# Substitutions in a minibinder against 3-dehydroquinate dehydratase

The target is bacterial 3-dehydroquinate dehydratase.

Target sequence: MNDLNSSSILLLNGPNLNLLGEREPLIYGTKTLVELEKSLTIRAKGLGYRLITKQSNSEGCLIDLIQRFRHGTDQSAAGIIINPAAYTHTSVAIRDALIAAKLPSIEVHISQLAKRESFRQKSLISDVVLGTVSGFGLYGYELALLALVNHLEDV

Starting binder sequence: SSPYDGWTPQQFLEKLLQANAEGKPGDSEQAEELFDDFKAQHSDAAYERLFRELLRRIQEAQRQ

Folding the sequences together gives this model.
Amino acid sequence: MNDLNSSSILLLNGPNLNLLGEREPLIYGTKTLVELEKSLTIRAKGLGYRLITKQSNSEGCLIDLIQRFRHGTDQSAAGIIINPAAYTHTSVAIRDALIAAKLPSIEVHISQLAKRESFRQKSLISDVVLGTVSGFGLYGYELALLALVNHLEDV
Amino acid sequence: SSPYDGWTPQQFLEKLLQANAEGKPGDSEQAEELFDDFKAQHSDAAYERLFRELLRRIQEAQRQ
């Protein structure tokens, strides 16, 4: 049974994503993280979910957040949308945290990662999440939200 | 004026999928332009249908 507080979705943004709208606008566009979070919160509310938004540059903080909202606690989220940024390619620890959380999760990337650095082509989390949305700019977050909500509602 | 003026929802869908599959530099900026232009030309209901069909196609491609 869904309680009011049990219908939340955790949006996690990893390192440097707090600089959206300032750095590399040809790659990341001009909208800020705050604008993204605000618009996505409205969208999630329209779908019946509270969006909890967090950003950190710290691997450990991201892990602690994943643990806080994990399945089986009074703070459990219904699912996770995560853009781990650079930790996508390096963090076994975030990978393991997602496995342990036992929440349906969607991985998001703003850009297609292939062209600049070969080390950005491999994700350590793509095989432990429900799905991946990559290369649709900031609208990728809305696609990820829809994918997660569809999964949660079996539609 | 927009190069996408007068495009149908299906034309937007196919272009978004094509750009994503190619993965070229600037494709995420192009994707945002396509979404923004779609929203300017089509109803909220059409936008919801675009997103649902785009999602379906992405998930289908990932199963391959």
């Amino acid at each position: 049974m869904n309680d009011l507080n049990s219908s939340s979705i955790l949006l996690l943004n990893g390192p440097n994503l707090n600089l959206l709208g300032e750095r590399e606008p040809l790659i990341y566009g001009t909208k800020t993280l705050v604008e993204l979070e605000k618009s996505l919160t409205i969208r999630a509310k329209g779908l019946g979910y509270r969006l909890i938004t967090k950003q950190s540059n710290s691997e450990g903080c991201l892990i602690d957040l994943i643990q806080r909202f994990r399945h089986g606690t009074d703070q459990s989220a219904a699912g996770i949308i995560i853009n781990p940024a650079a930790y996508t390619h390096t963090s076994v620890a975030i990978r393991d945290a997602l496995i342990a959380a036992k929440l349906p999760s969607i991985e998001v990337h703003i850009s297609q990662l292939a062209k600049r650095e070969s080390f950005r082509q491999k994700s350590l989390i793509s095989d432990v999440v429900l799905g991946t949305v990559s290369g649709f700019g900031l609208y990728g977050y809305e696609l990820a939200l829809l994918a997660l909500v569809n999964h949660l509602e079996d539609v | 004026s927009s190069p996408y003026d007068g495009w149908t929802p299906q034309q937007f869908l196919e272009k978004l999928l094509q750009a994503n599959a190619e993965g070229k530099p600037g494709d995420s900026e192009q994707a945002e332009e396509l979404f923004d232009d779609f929203k300017a030309q089509h109803s909220d209901a059409a936008y919801e249908r675009l997103f649902r069909e785009l999602l379906r196609r992405i998930q289908e491609a990932q199963r391959q």

All structures and outcomes here are computed predictions, not measurements from an assay.

1. The starting design is the parent until a variant outscores it. Y47N shortens a tyrosine on binder helix 3 that lies against target Y139 and E142 and hydrogen-bonds to the glutamate. The variant scores far below the parent. It has no reliable predicted placement, but asparagine is probably too short to replace either the ring's packing or the hydroxyl's bond.

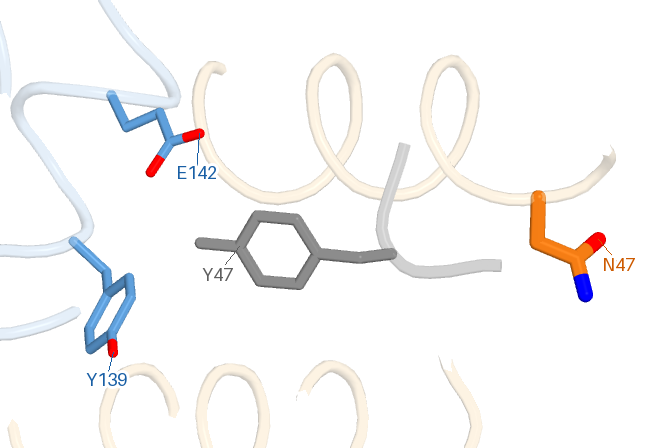
Y47N laid onto the parent's pose near target Y139 and E142, with the old side chain gray, the new one orange and target residues blue. Dashes in these pictures mark polar contacts in a single prediction; the discussion ignores those that don't recur across predictions.

2. E32Q and F35G alter binder helix 2. E32 rests on target G137 and hydrogen-bonds to the backbone of L138, while F35 covers target F136 and Y139. The modelled interface deteriorates sharply, leaving the binding arrangement uncertain. Glycine removes an aromatic contact and may loosen the helix, although the lost charge at position 32 could also contribute.

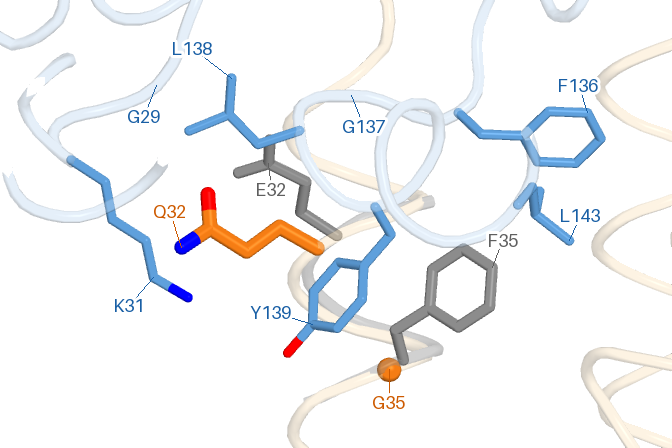
E32Q and F35G superimposed on the parent's pose, with target residues including F136, G137, L138 and Y139.

3. P25N replaces a binder loop proline that only grazes target K115. The variant comes out far behind in the prediction and cannot be placed with confidence. So faint a contact does not explain the loss; proline's restricted backbone may help set the loop's shape.

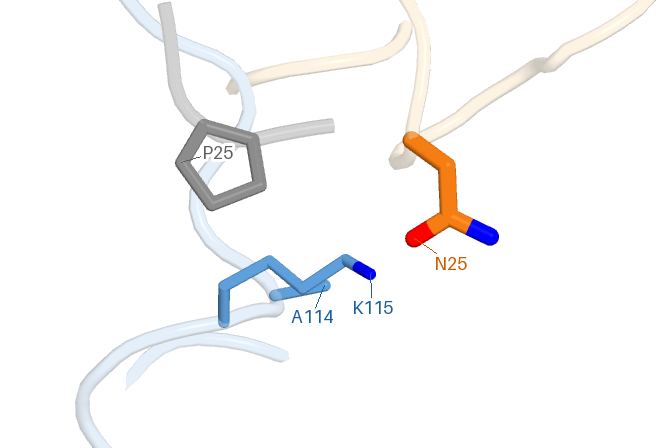
P25N on the parent's pose, beside target A114 and K115.

4. F35N, L54A and L55F change hydrophobic binder residues together. F35 contacts target F136 and Y139, L54 meets target F136 and L143, and L55 sits against target L146 and A147. The combination scores well below the parent, without a dependable pose. Shrinking two neighbors of target F136 plausibly leaves its ring poorly covered, but the individual effects are not separated here.

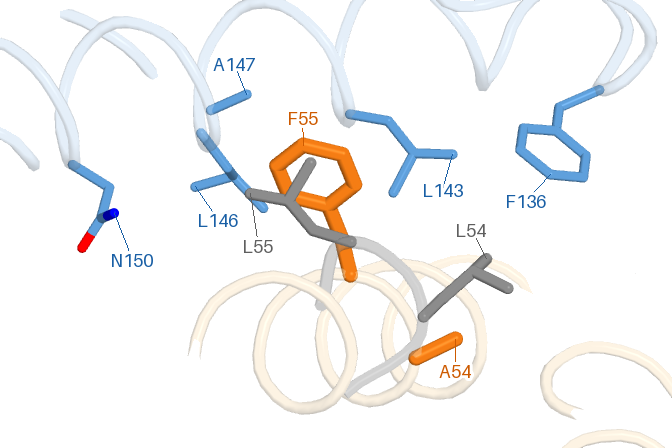
L55F and L54A with target F136, L143, L146, A147 and N150.

5. K39L puts leucine in place of a helix 2 lysine that leans on target Y139. The modelled interface deteriorates greatly, and no trustworthy arrangement emerges. Lysine can lay a flexible chain along an aromatic ring while keeping its charged tip hydrated, a combination that branched, neutral leucine may be unable to replace.

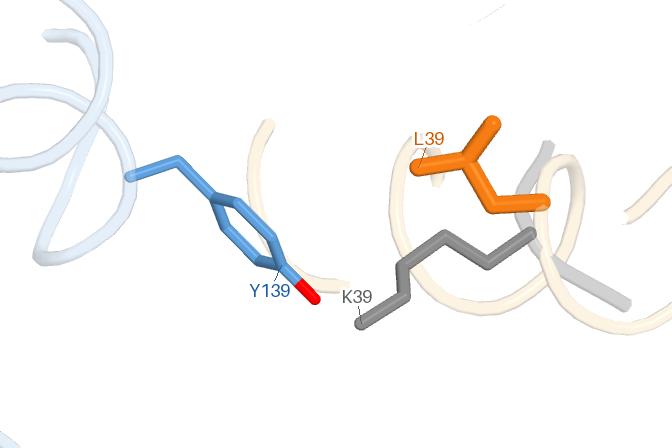
K39L overlaid on the parent's pose at target Y139.

6. F51Y adds a hydroxyl to a helix 3 ring lodged among target Y139, E142 and L143. This variant scores below the parent. Its contacts are uncertain, but a partly buried hydroxyl could crowd the site or lose water without finding a hydrogen-bond partner.

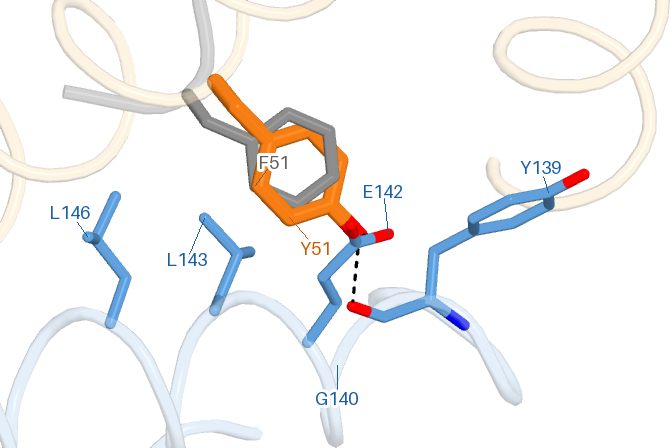
F51Y with target Y139, G140, E142, L143 and L146.

7. P25V, E48P and I58A replace the proline near target K115, a glutamate salt-bridged to target R43, and an isoleucine resting on target F136. The prediction puts the variant far behind, with its position on the target unresolved. A proline within helix 3, a lost ion pair, reduced packing and a freer loop are all possible causes.

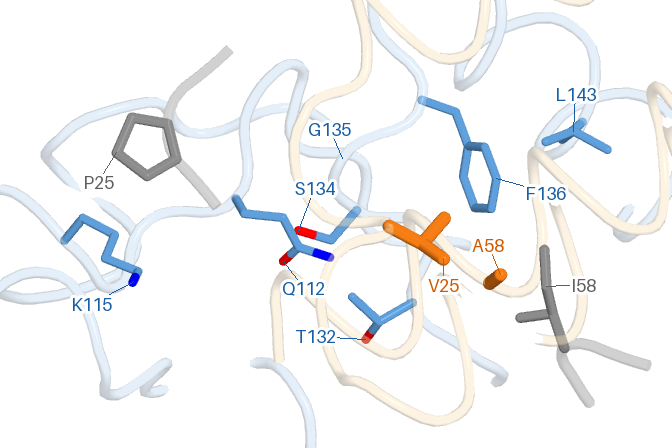
I58A and P25V on the parent's pose, with target residues including K115, F136 and L143.

8. D27A and R52Q remove two binder charges. D27 brushes target G135, and R52 lies against target L146. The modelled interface improves, and this variant becomes the parent. A27 still makes only a glancing contact, whereas Q52 now hydrogen-bonds to target N150; elsewhere, binder L16 loses its contact with target F136. The pairing of two amides may help, as may removing a carboxylate from the interface edge, but neither substitution is tested alone.

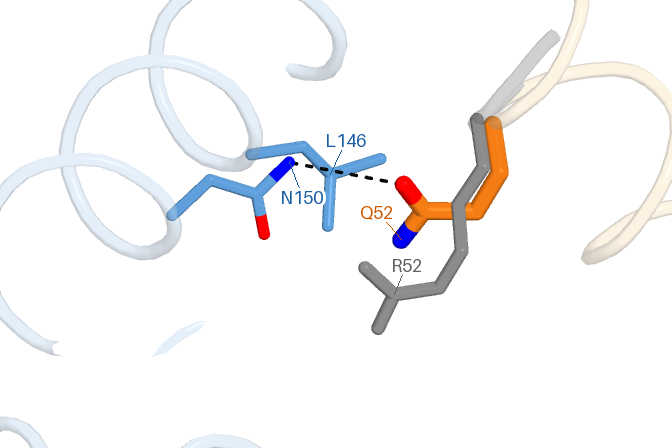
R52Q with target L146 and N150.

9. Y47R exchanges the tyrosine that, in the new parent, both presses against target E142 and hydrogen-bonds to it. The variant scores far below that parent. R47 forms a salt bridge with the same glutamate, but the packing is gone. Together with Y47N, this suggests that the ring's fit matters and that a polar partner alone is insufficient, even one of complementary charge.

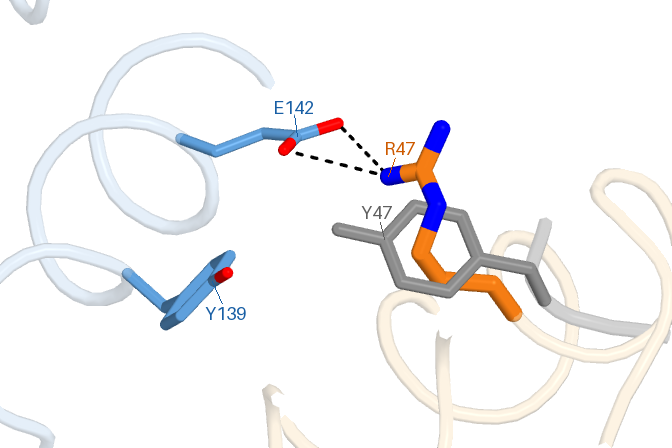
Y47R with target Y139 and E142.

10. F35N, now on its own, replaces the binder ring that spans target F136 and Y139. It comes out far behind in the prediction and yields no convincing pose. This substitution is therefore enough for a large loss, probably because a small polar amide cannot cover the two aromatic side chains.

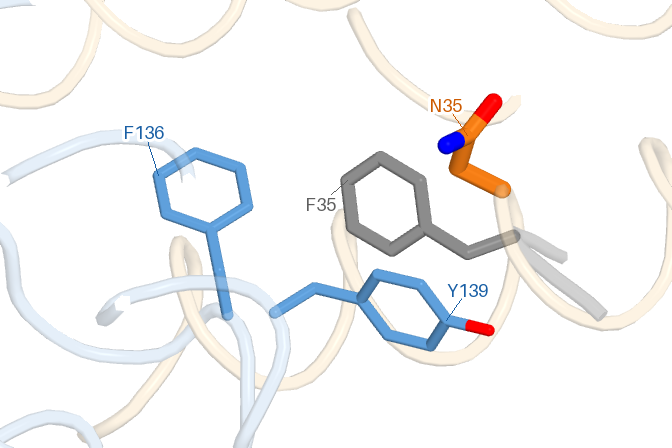
F35N superimposed on the parent's pose at target F136 and Y139.

11. A19V enlarges a helix 1 alanine that has no consistent contact with the target. The variant scores above the parent and is carried forward. V19 makes no steady contact either, but binder E32 gains packing against target Y139, and binder E48 no longer sits close to the like-charged target E142. The benefit is presumably indirect, perhaps a small adjustment in how the binder's helices settle together.

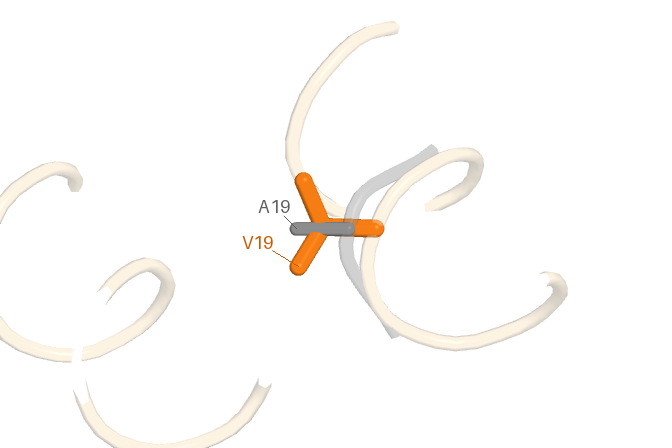
A19V, with no target residue near enough to be drawn.

12. L55F introduces an aromatic ring where binder leucine touches target L143, L146 and A147. The modelled interface deteriorates. F55 keeps target A147 but trades the two leucines for I106 and V133. Binder S28 gains hydrogen bonds to the target backbone and binder D36 gains packing against target Y139, while packing is lost between binder E32 and target L138 and between binder F51 and target Y139. The larger ring seems to shift the binder into a less favorable seat despite the added contacts.

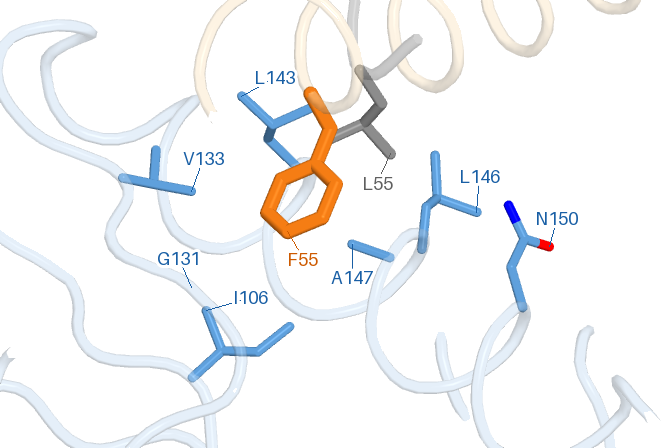
L55F with target residues including I106, V133, L143, L146 and A147.

13. K39Y places a tyrosine where binder lysine lies along target Y139. The variant falls far behind the parent in the prediction, and its placement is unreliable. Since leucine also fares badly here, the position probably depends on lysine's flexibility or charge more than on hydrophobic bulk.

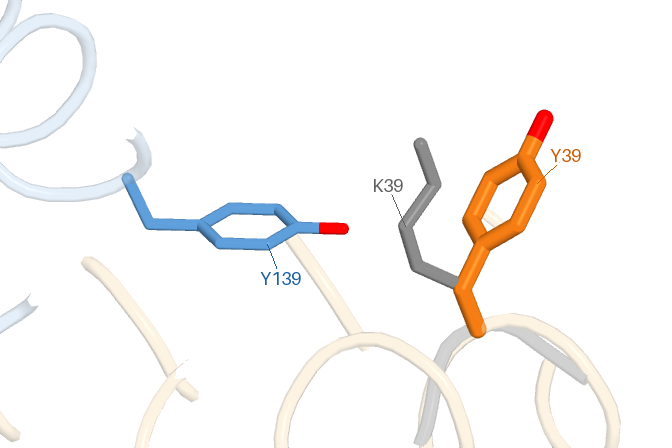
K39Y laid onto the parent's pose beside target Y139.

14. F35L, F51I and Q62R are made together. F35 covers target F136 and Y139, F51 contacts target Y139, E142, L143 and L146, and Q62 hydrogen-bonds to the backbone of target T132. The modelled interface deteriorates severely, with no credible pose from which to read new contacts. Every variant lacking F35 does poorly, which makes that loss a suspect, though either accompanying substitution could share the blame.

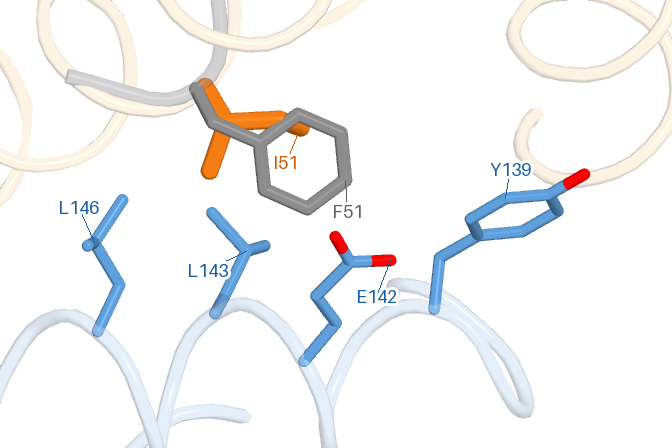
F51I on the parent's pose, among target Y139, E142, L143 and L146.

15. D37S, A46E and F51L change two binder residues without steady target contacts, along with the ring that meets target Y139, E142, L143 and L146. The variant scores far above the parent and replaces it. L51 gives up target Y139 but retains the other partners, while S37 and E46 still make no lasting contact. Leucine may fit this largely aliphatic patch more comfortably than an aromatic ring or β-branched isoleucine. The contacts alone do not explain so large a gain, however, and the two charge changes may contribute.

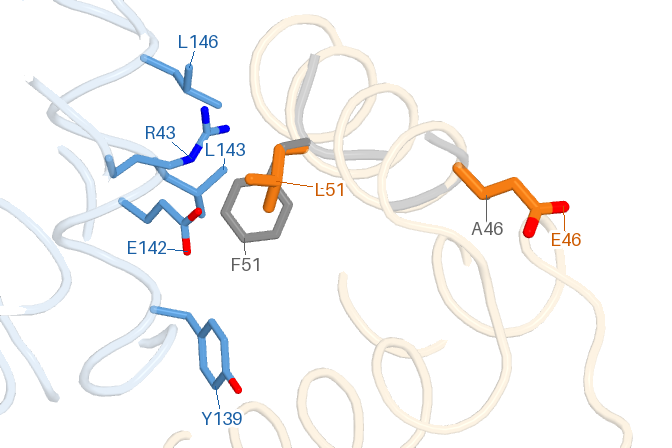
F51L and A46E with target R43, Y139, E142, L143 and L146.

16. E48L and L54A replace the glutamate paired with target R43 and the leucine set against target F136 and L143. This pair comes out behind in the prediction. L48 touches the arginine without a salt bridge, and A54 scarcely reaches target L143. Binder S28 gains a hydrogen bond to the backbone of target I110 and binder D36 gains packing against target Y139, but binder K39 now lies near the positive target R43. Poorer charge pairing and thinner hydrophobic packing could each account for the decline.

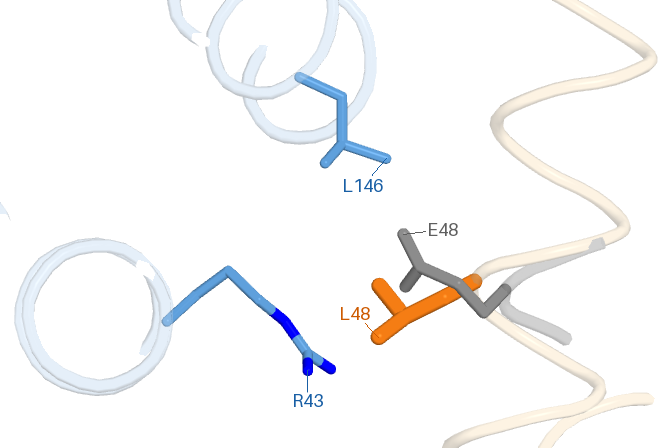
E48L with target R43 and L146.

The best design overall is variant 15, which carries A19V, D27A, D37S, A46E, F51L and R52Q. It scores far above the starting design, and its interface is predicted with confidence.

Final binder sequence: SSPYDGWTPQQFLEKLLQVNAEGKPGASEQAEELFDSFKAQHSDAEYERLLQELLRRIQEAQRQ

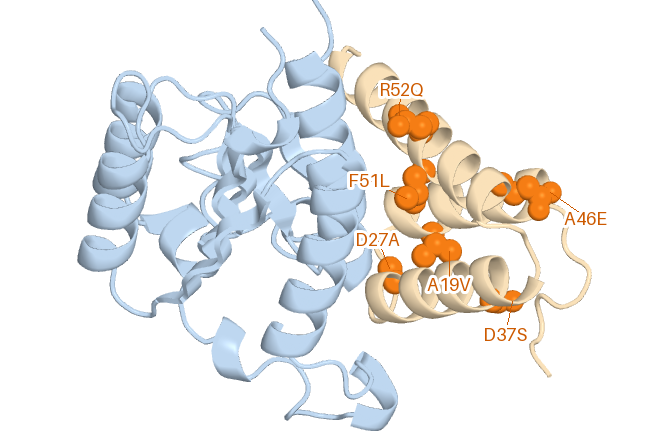
The final complex, with the target pale blue, the binder pale orange and side chains that differ from the start as orange spheres.

The predictions favor a binder that covers target F136 and Y139 and the adjoining helical patch of L143, L146 and A147. Binder N20, A31, F35, L54 and I58 gather around target F136, while binder E32, F35, K39 and Y47 surround target Y139. Single substitutions support phenylalanine at binder position 35, lysine at 39, tyrosine at 47 and leucine at 55. Leucine also appears to suit position 51, although that evidence comes from a combined change. Outside the main contacts, the predictions prefer proline at 25 and valine at 19.

Polar contacts complete the modelled interface. Binder E48 pairs with target R43, and binder D36, Y47 and Q52 hydrogen-bond to target Y139, E142 and N150, respectively. Binder N20, E32 and Q62 bond to the target backbone at S134, L138 and T132. Most of these bonds are not tested individually.

The predictions disfavor small polar replacements for the binder's rings at 35 and 47, trading the packing of Y47 for a salt bridge, leucine or tyrosine at 39, and extra bulk at 51 or 55. They favor aromatic side chains around target Y139 and closely fitting leucines along the target helix beyond it.